# Designing a minibinder against Cystatin-13

The target is Cystatin-13 from Eutheria.

Target sequence: MARFLQTLLFLVIMVEFVSRRVEAWGSPQIVRPFEDIPKSYVYVQHALWYAMKEYNKASNDLYNFRVVDILKSQEQITDSLEYYLEVNIARTMCKKIAGDNENCLFQQDPKMKKMVFCIFIVSSKPWKFELKMLKKQCKDI

Starting binder sequence: SPEAEMIIMMIIIAEELIKQIERLLAILDFKEEETRRNYEGSEEDERKLRAIAELKELLEIVKGLLEELIEELIEELRRQ

A model of the two together, with the target as the first chain:
Amino acid sequence: MARFLQTLLFLVIMVEFVSRRVEAWGSPQIVRPFEDIPKSYVYVQHALWYAMKEYNKASNDLYNFRVVDILKSQEQITDSLEYYLEVNIARTMCKKIAGDNENCLFQQDPKMKKMVFCIFIVSSKPWKFELKMLKKQCKDI
Amino acid sequence: SPEAEMIIMMIIIAEELIKQIERLLAILDFKEEETRRNYEGSEEDERKLRAIAELKELLEIVKGLLEELIEELIEELRRQ
């Protein structure tokens, strides 16, 4: 376990070092435009985890929301890795004050049910341990 | 389990680093083509091309190490 983490940290540092050298020479703004990628890819799941954390943090709702469906997932490569995500999310039975729990059941009572469609764009620079929300646009459905 | 969750996170980070390497290699291809198109035979031109080649070589080595690490992490995850 510790050996794996040490190796990974060394490789992060190496990528960061080279990234700085290459970027000093300049780069095109878009290296690869948005392309569809499978929603099952772990880096899509990681970007979505971040987006939902930010959504719930900013929400005034009493309950946490969780992803129901991933409708579209795309990746663009710029000075970062950018993930375009279209998702349906729904209110769960877990209150936000209770903390994060991905095992929360969705609300069952018709009076409490709420579904929201969201578009997220998340920027990732793993060599800097950086995630940013570039776009959050949601509407009730 | 906490151990499985940590392994999964390391795989995610390693995969994203591979994506960054692919991005850097694409930028270096662009820079190489630009330098060759504007080539005047100067010592500066030659140094830049050599530097690009060395960075590509290093990135390919690091990419290979990341690929090996991912394979080892997946095997470790299966033991969980």

Every structure and binding outcome described here is computed rather than measured.

## The binder's first helix near target Val22

Step 1. On this prediction, Arg23→Ala + Leu24→Ala would make binding much weaker. Binder Arg23 forms a salt bridge with target Glu23, lies along the Ile77–Asp79 segment and hydrogen-bonds to the Thr78 backbone. Binder Leu24 covers target Ser19 and Val22. The alanines only graze target Ile77 and Val22, probably too short to fill this site. The starting design remains the running best.

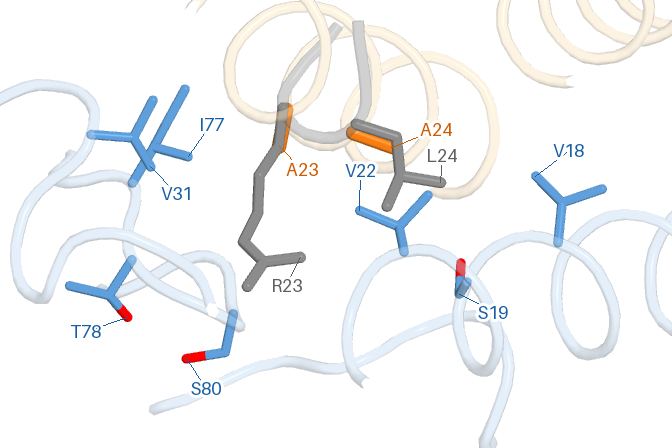
Arg23→Ala + Leu24→Ala near target Val22, Ile77 and Thr78, with old side chains gray, new ones orange and target residues blue. Only one of the repeated predictions is pictured each time, with dashes for its possible hydrogen bonds; the description keeps to bonds found in a majority of the models.

Step 2. When Leu24→Phe + Leu55→Arg is introduced into the running best, predicted binding declines. Binder Phe24 keeps the leucine's partners and reaches target Glu23. On the second helix, binder Arg55 still meets target Trp25 but also lies against Arg21, a like charge. Elsewhere, the hydrogen bond from binder Gln20 to target Ser19 disappears, so the larger side chains may disturb the neighboring fit.

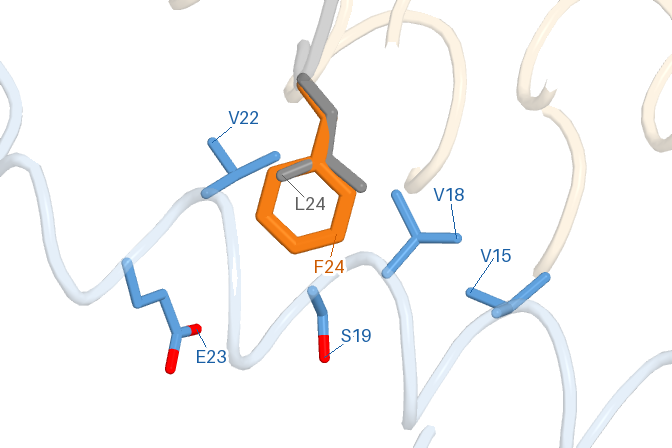
Leu24→Phe beside target Ser19, Val22 and Glu23.

Step 3. For the Lys19→Gln + Gln20→Arg + Ala51→Leu + Leu66→Glu variant, the interface is predicted to bind worse. Binder position 19 escapes the like charge of target Arg32 and hydrogen-bonds to Tyr83, but surrenders its salt bridge with Glu75. Binder Arg20 gains a salt bridge with target Glu16, while position 51 stays against Trp25. Binder Glu66 puts a charge against nonpolar target Leu11, a plausible cost, though not an isolated one.

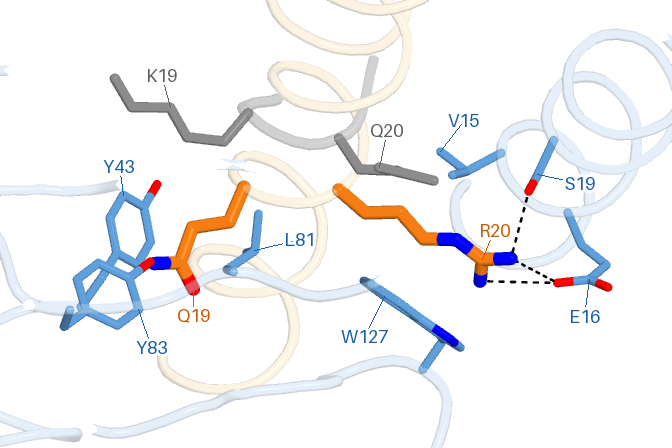
Lys19→Gln + Gln20→Arg among target Glu16, Ser19, Tyr43 and Tyr83.

## Along the target's N-terminal helix

Step 4. Predicted binding after Ile13→Tyr + Gln20→Arg + Lys48→Ile + Leu59→Trp deteriorates sharply. In the running best, binder Ile13 touches target Leu8, Gln20 meets Val15, Ser19 and Trp127, Lys48 brushes Trp25, and Leu59 rests on Val18. The variant has no reliable bound arrangement, so its contacts cannot be read. Crowding by the bulky tryptophan is one possibility.

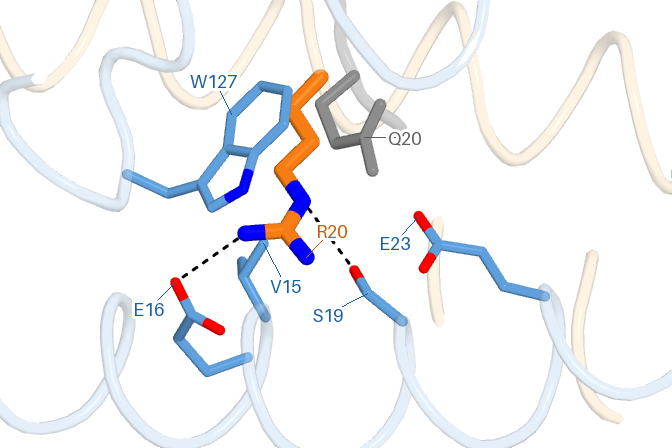
Gln20→Arg near target Val15, Ser19 and Trp127.

Step 5. Introduced into the running best, Ala14→Met + Ile21→Leu + Leu28→Phe + Leu55→Val produces a large predicted loss in binding. The original binder residues line the target helix, with Ala14 near Leu8, Ile21 on Val15, Leu28 on Val22 and Trp25, and Leu55 on Trp25. The variant cannot be placed with confidence. All the replacements are hydrophobic, which suggests that shape matters here as well as nonpolar character.

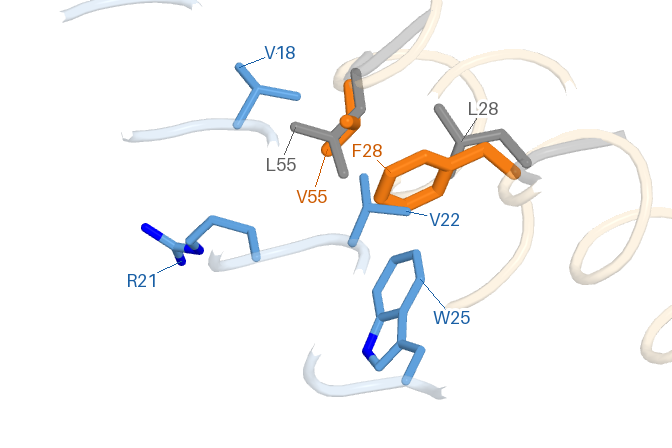
Leu28→Phe + Leu55→Val near target Val22 and Trp25, with the variant laid onto the earlier design's pose.

Step 6. On this prediction, Ile12→His + Glu16→Pro + Lys19→Met + Leu24→Arg would make binding weaker. Binder position 12 loses its hold on target Val42 and His46. Binder Pro16 keeps target Pro126 but gives up Tyr43 and the hydrogen bond to Ser124, and proline tends to disrupt helices. Binder Met19 cannot retain the salt bridge with target Glu75. A new one between binder Arg24 and target Glu23 apparently does not compensate.

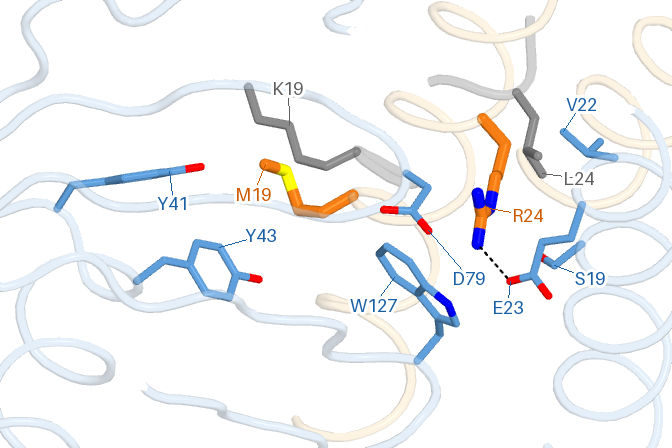
Lys19→Met + Leu24→Arg near target Val22, Glu23 and Tyr43.

Step 7. When Met10→Trp + Ile13→Tyr is introduced into the running best, predicted binding holds steady. Binder Trp10 retains target Phe4, Leu5 and Leu8 and adds Met1, while binder Tyr13 trades Leu8 for His46 and Phe129. This region seems to have room for aromatic rings without rewarding them, and the pair is not carried forward. Tyr13 is therefore unlikely to explain step 4 by itself.

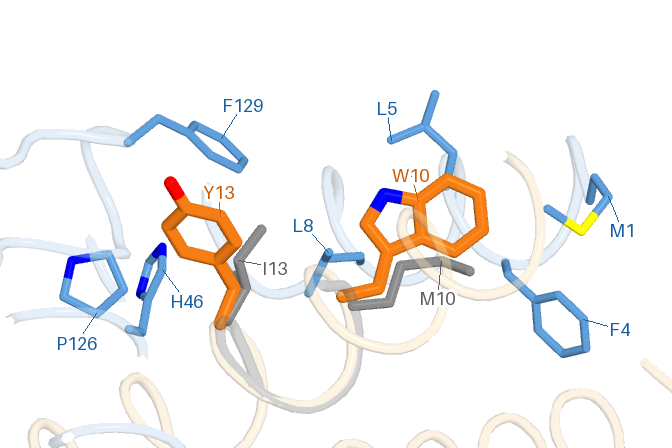
Met10→Trp + Ile13→Tyr among target Phe4, Leu8, His46 and Phe129.

Step 8. For the Leu17→Glu + Leu59→Trp variant, the interface is predicted to bind far worse. Binder Leu17 occupies a hydrophobic pocket formed by target Val12, Val15, Pro126 and Trp127, where burying a carboxylate should be costly. Trp59 again replaces the binder leucine that meets target Val18, and again no dependable arrangement emerges. Either substitution could be responsible.

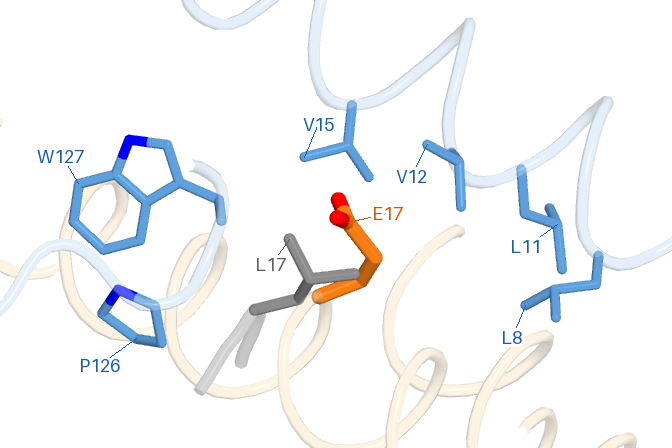
Leu17→Glu amid target Val12, Val15, Pro126 and Trp127.

## The target's loops at Pro28 and Thr78

Step 9. Predicted binding after Arg23→His + Ile27→Gln + Lys31→Ile + Leu65→Met improves, and this variant becomes the running best. Binder His23 gives up the salt bridge with target Glu23 but keeps Ile77 and the hydrogen bond to the Thr78 backbone. Binder Gln27 stays on target Val22, reaches Ile30 and hydrogen-bonds to the Pro28 backbone. Binder Ile31 exchanges a hydrogen bond to the target Trp25 backbone for nonpolar contact spanning Trp25 and Pro28, while Met65 remains on target Leu11. A closer fit to the Pro28 loop may underlie the gain, although no substitution can claim it alone.

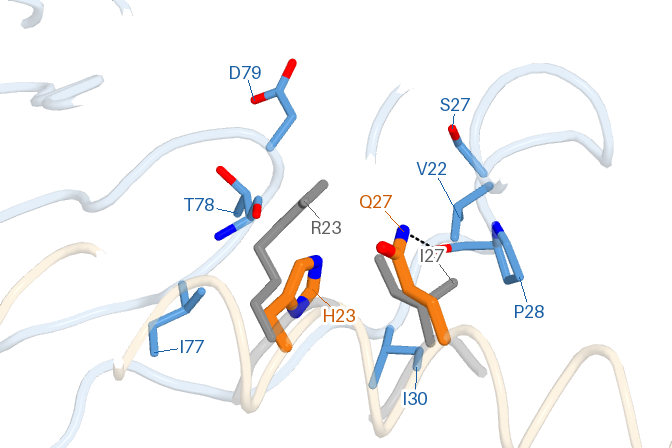
Arg23→His + Ile27→Gln beside target Pro28, Ile30, Ile77 and Thr78.

Step 10. Introduced into the running best, His23→Arg + Ala26→Phe produces a predicted loss in binding. The restored binder arginine still hydrogen-bonds to the target Thr78 backbone. Binder Phe26 presses on target Val31, where alanine only skimmed Ile30 and Arg32. Binder Gln27 meanwhile loses both its contact and its hydrogen bond with target Pro28, suggesting that the added bulk unsettles this loop.

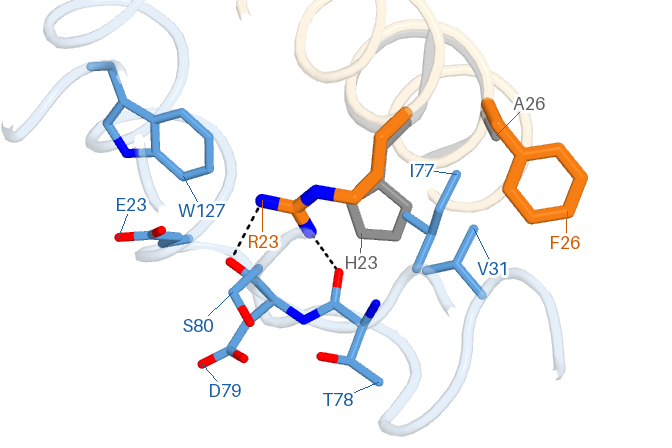
His23→Arg + Ala26→Phe near target Val31, Ile77, Thr78 and Asp79.

Step 11. On this prediction, Ile7→Met + Leu17→Tyr + Gln20→Asp + Ile52→Val would make binding much weaker. Binder positions 7 and 52 keep target Met1 and Trp25, respectively. Binder Tyr17 hydrogen-bonds to target Glu16 but leaves Trp127, as does the short Asp20, which finds no lasting partner. The binder shifts, and its Ile12 loses target Val42 and Tyr43. As in step 8, the pocket at binder position 17 may suit leucine better than a side chain with a polar tip.

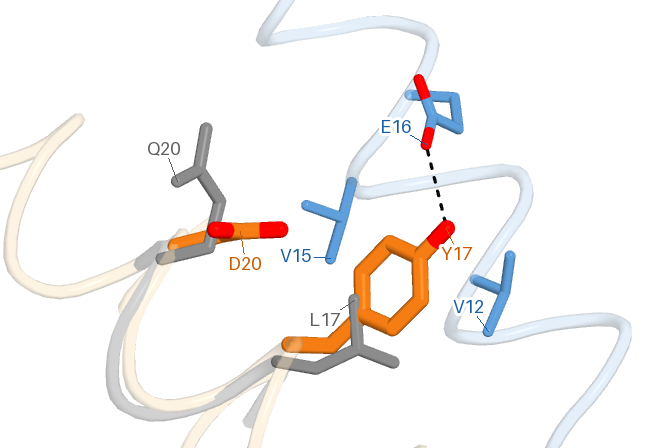
Leu17→Tyr + Gln20→Asp near target Val12, Val15 and Glu16, with the old binder laid onto the new pose.

Step 12. When Ile13→Met + Gln27→Glu is introduced into the running best, predicted binding declines. Binder Met13 keeps target Leu8 and Phe129 and adds Pro126. Binder Glu27 loses target Ile30 and the hydrogen bond to the Pro28 backbone. Glutamine's amide can donate to a backbone carbonyl and glutamate's carboxylate cannot, which offers a likely explanation. A distant salt bridge between binder Glu72 and target Arg3 also disappears.

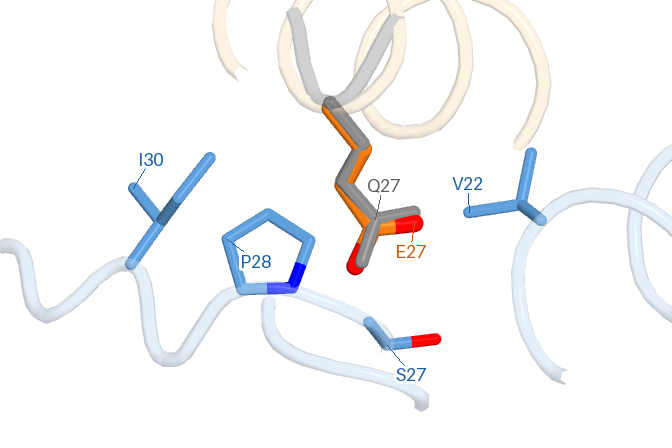
Gln27→Glu beside target Val22, Pro28 and Ile30.

## Around target Trp127 and Tyr43

Step 13. For the Glu16→Gln + Gln20→Arg variant, the interface is predicted to bind better, and the running best adopts both substitutions. Binder Gln16 preserves the glutamate's contacts with target Tyr43, Leu81 and Pro126 and its hydrogen bonds to Tyr83 and Ser124, now without a charge. Binder Arg20 extends from target Trp127 to Val15 and hydrogen-bonds to Ser19 and the Asp79 backbone, plausibly bridging helix and loop. Arg20 also appears in steps 3 and 4, so its value may depend on its companions or be masked by them.

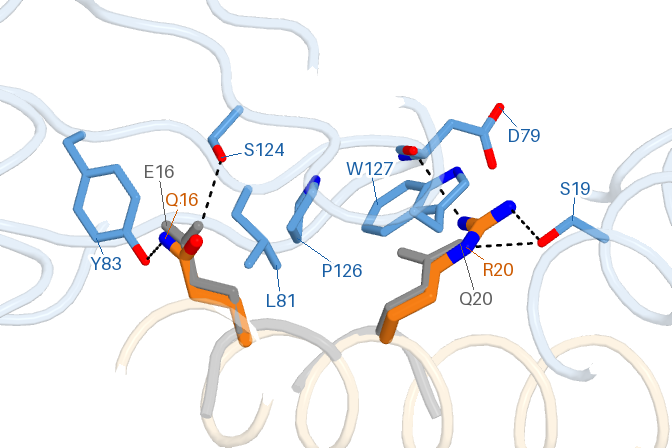
Glu16→Gln + Gln20→Arg among target Ser19, Asp79, Tyr83, Ser124 and Trp127.

Step 14. Predicted binding after Met10→Arg + Ile12→Lys + Arg20→Glu + Ala51→Val deteriorates greatly. Binder Arg10 loses target Leu5 and Leu8, and Lys12 leaves the Val42, Tyr43 and His46 patch. Binder Glu20 forfeits the arginine's hydrogen bonds and approaches the like charge of target Glu16, while Val51 stays on Trp25. Charges on nonpolar surfaces and repulsion between acids probably combine.

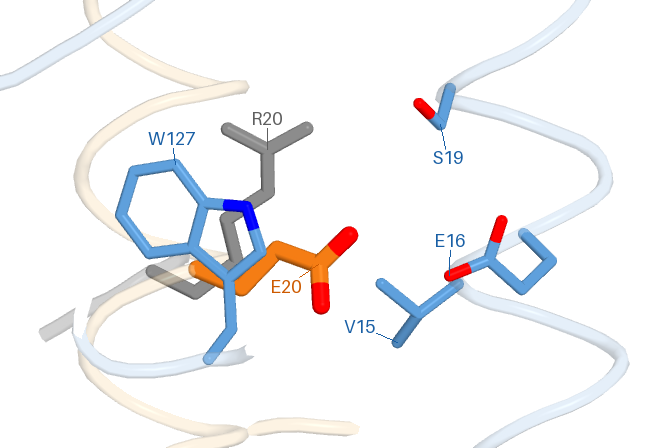
Arg20→Glu near target Glu16, Ser19 and Trp127, with the old binder laid onto the new pose.

Step 15. Introduced into the running best, Glu3→Arg + Ile12→Met produces a predicted gain in binding, and both are carried forward. Binder Arg3 rests against target Met1, which the glutamate scarcely reached, and binder Met6 and Met10 join it there. Binder Met12 covers the same target residues as isoleucine: Val42, Tyr43 and His46. Its flexible, unbranched chain may fit them more closely, and binder Glu15 now hydrogen-bonds to target Tyr43.

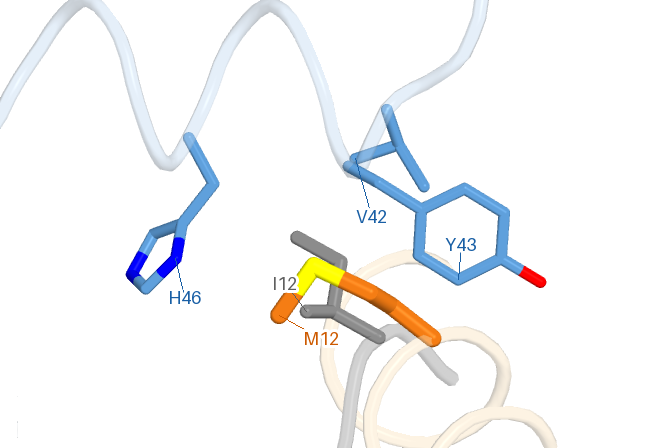
Ile12→Met against target Val42, Tyr43 and His46.

Step 16. On this prediction, Met12→Ile + Glu15→Arg would make binding much weaker. Binder Ile12 loses target His46, and binder Arg15 still touches target Tyr43 but lacks the glutamate's hydrogen bond. Binder Ile8 also slips off target Val42. The whole patch seems to loosen, though these modest changes do not fully explain so large a drop.

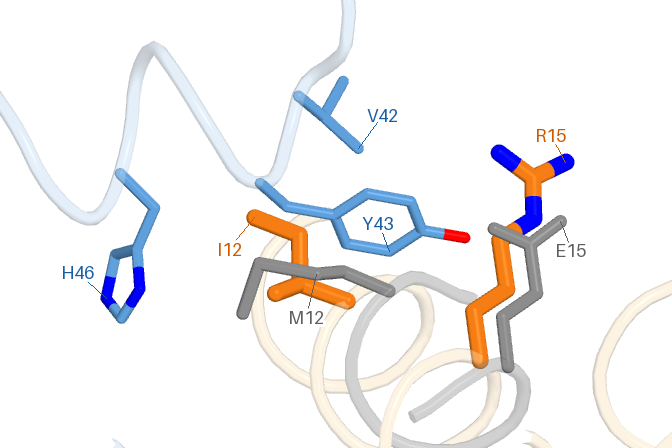
Met12→Ile + Glu15→Arg beside target Val42, Tyr43 and His46.

## The interface as a whole

The best design overall comes from step 15. It combines Glu3→Arg + Ile12→Met + Glu16→Gln + Gln20→Arg + Arg23→His + Ile27→Gln + Lys31→Ile + Leu65→Met, and is predicted to bind far better than the starting design, with a confidently modelled interface.

Final binder sequence: SPRAEMIIMMIMIAEQLIKRIEHLLAQLDFIEEETRRNYEGSEEDERKLRAIAELKELLEIVKGMLEELIEELIEELRRQ

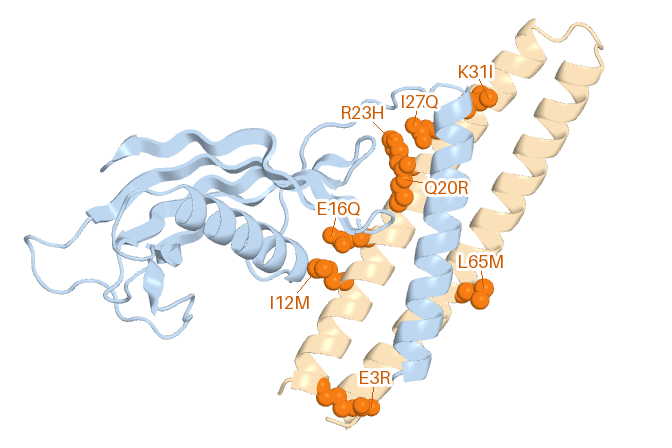
The final complex, with the target pale blue, the binder pale orange and side chains that differ from the start as orange spheres.

The predictions favor a hydrophobic lining along the target helix from Phe4 to Trp25. Binder Met10, Leu17, Ile21, Leu24 and Leu28 supply it from one helix, and Leu55, Leu59, Leu66 and Leu69 from the other. They also favor methionine at binder position 12, covering target Val42, Tyr43 and His46, and isoleucine at 31, between target Trp25 and Pro28.

Around this lining, the favored polar side chains have specific partners. Binder Glu15 pairs with target Tyr43, Gln16 with Tyr83, and Lys19 with Glu75. Binder Arg20, His23 and Gln27 reach the target backbone at Asp79, Thr78 and Pro28, respectively.

Because substitutions are tested in groups, the cautions are inferences. The predictions argue against charges at binder positions 10, 12, 17 and 66, acids at 20 and 27, arginine at 15 and proline at 16. They also disfavor trimming binder positions 23 and 24 to alanine, or placing large rings at 17, 24, 26, 28 and 59.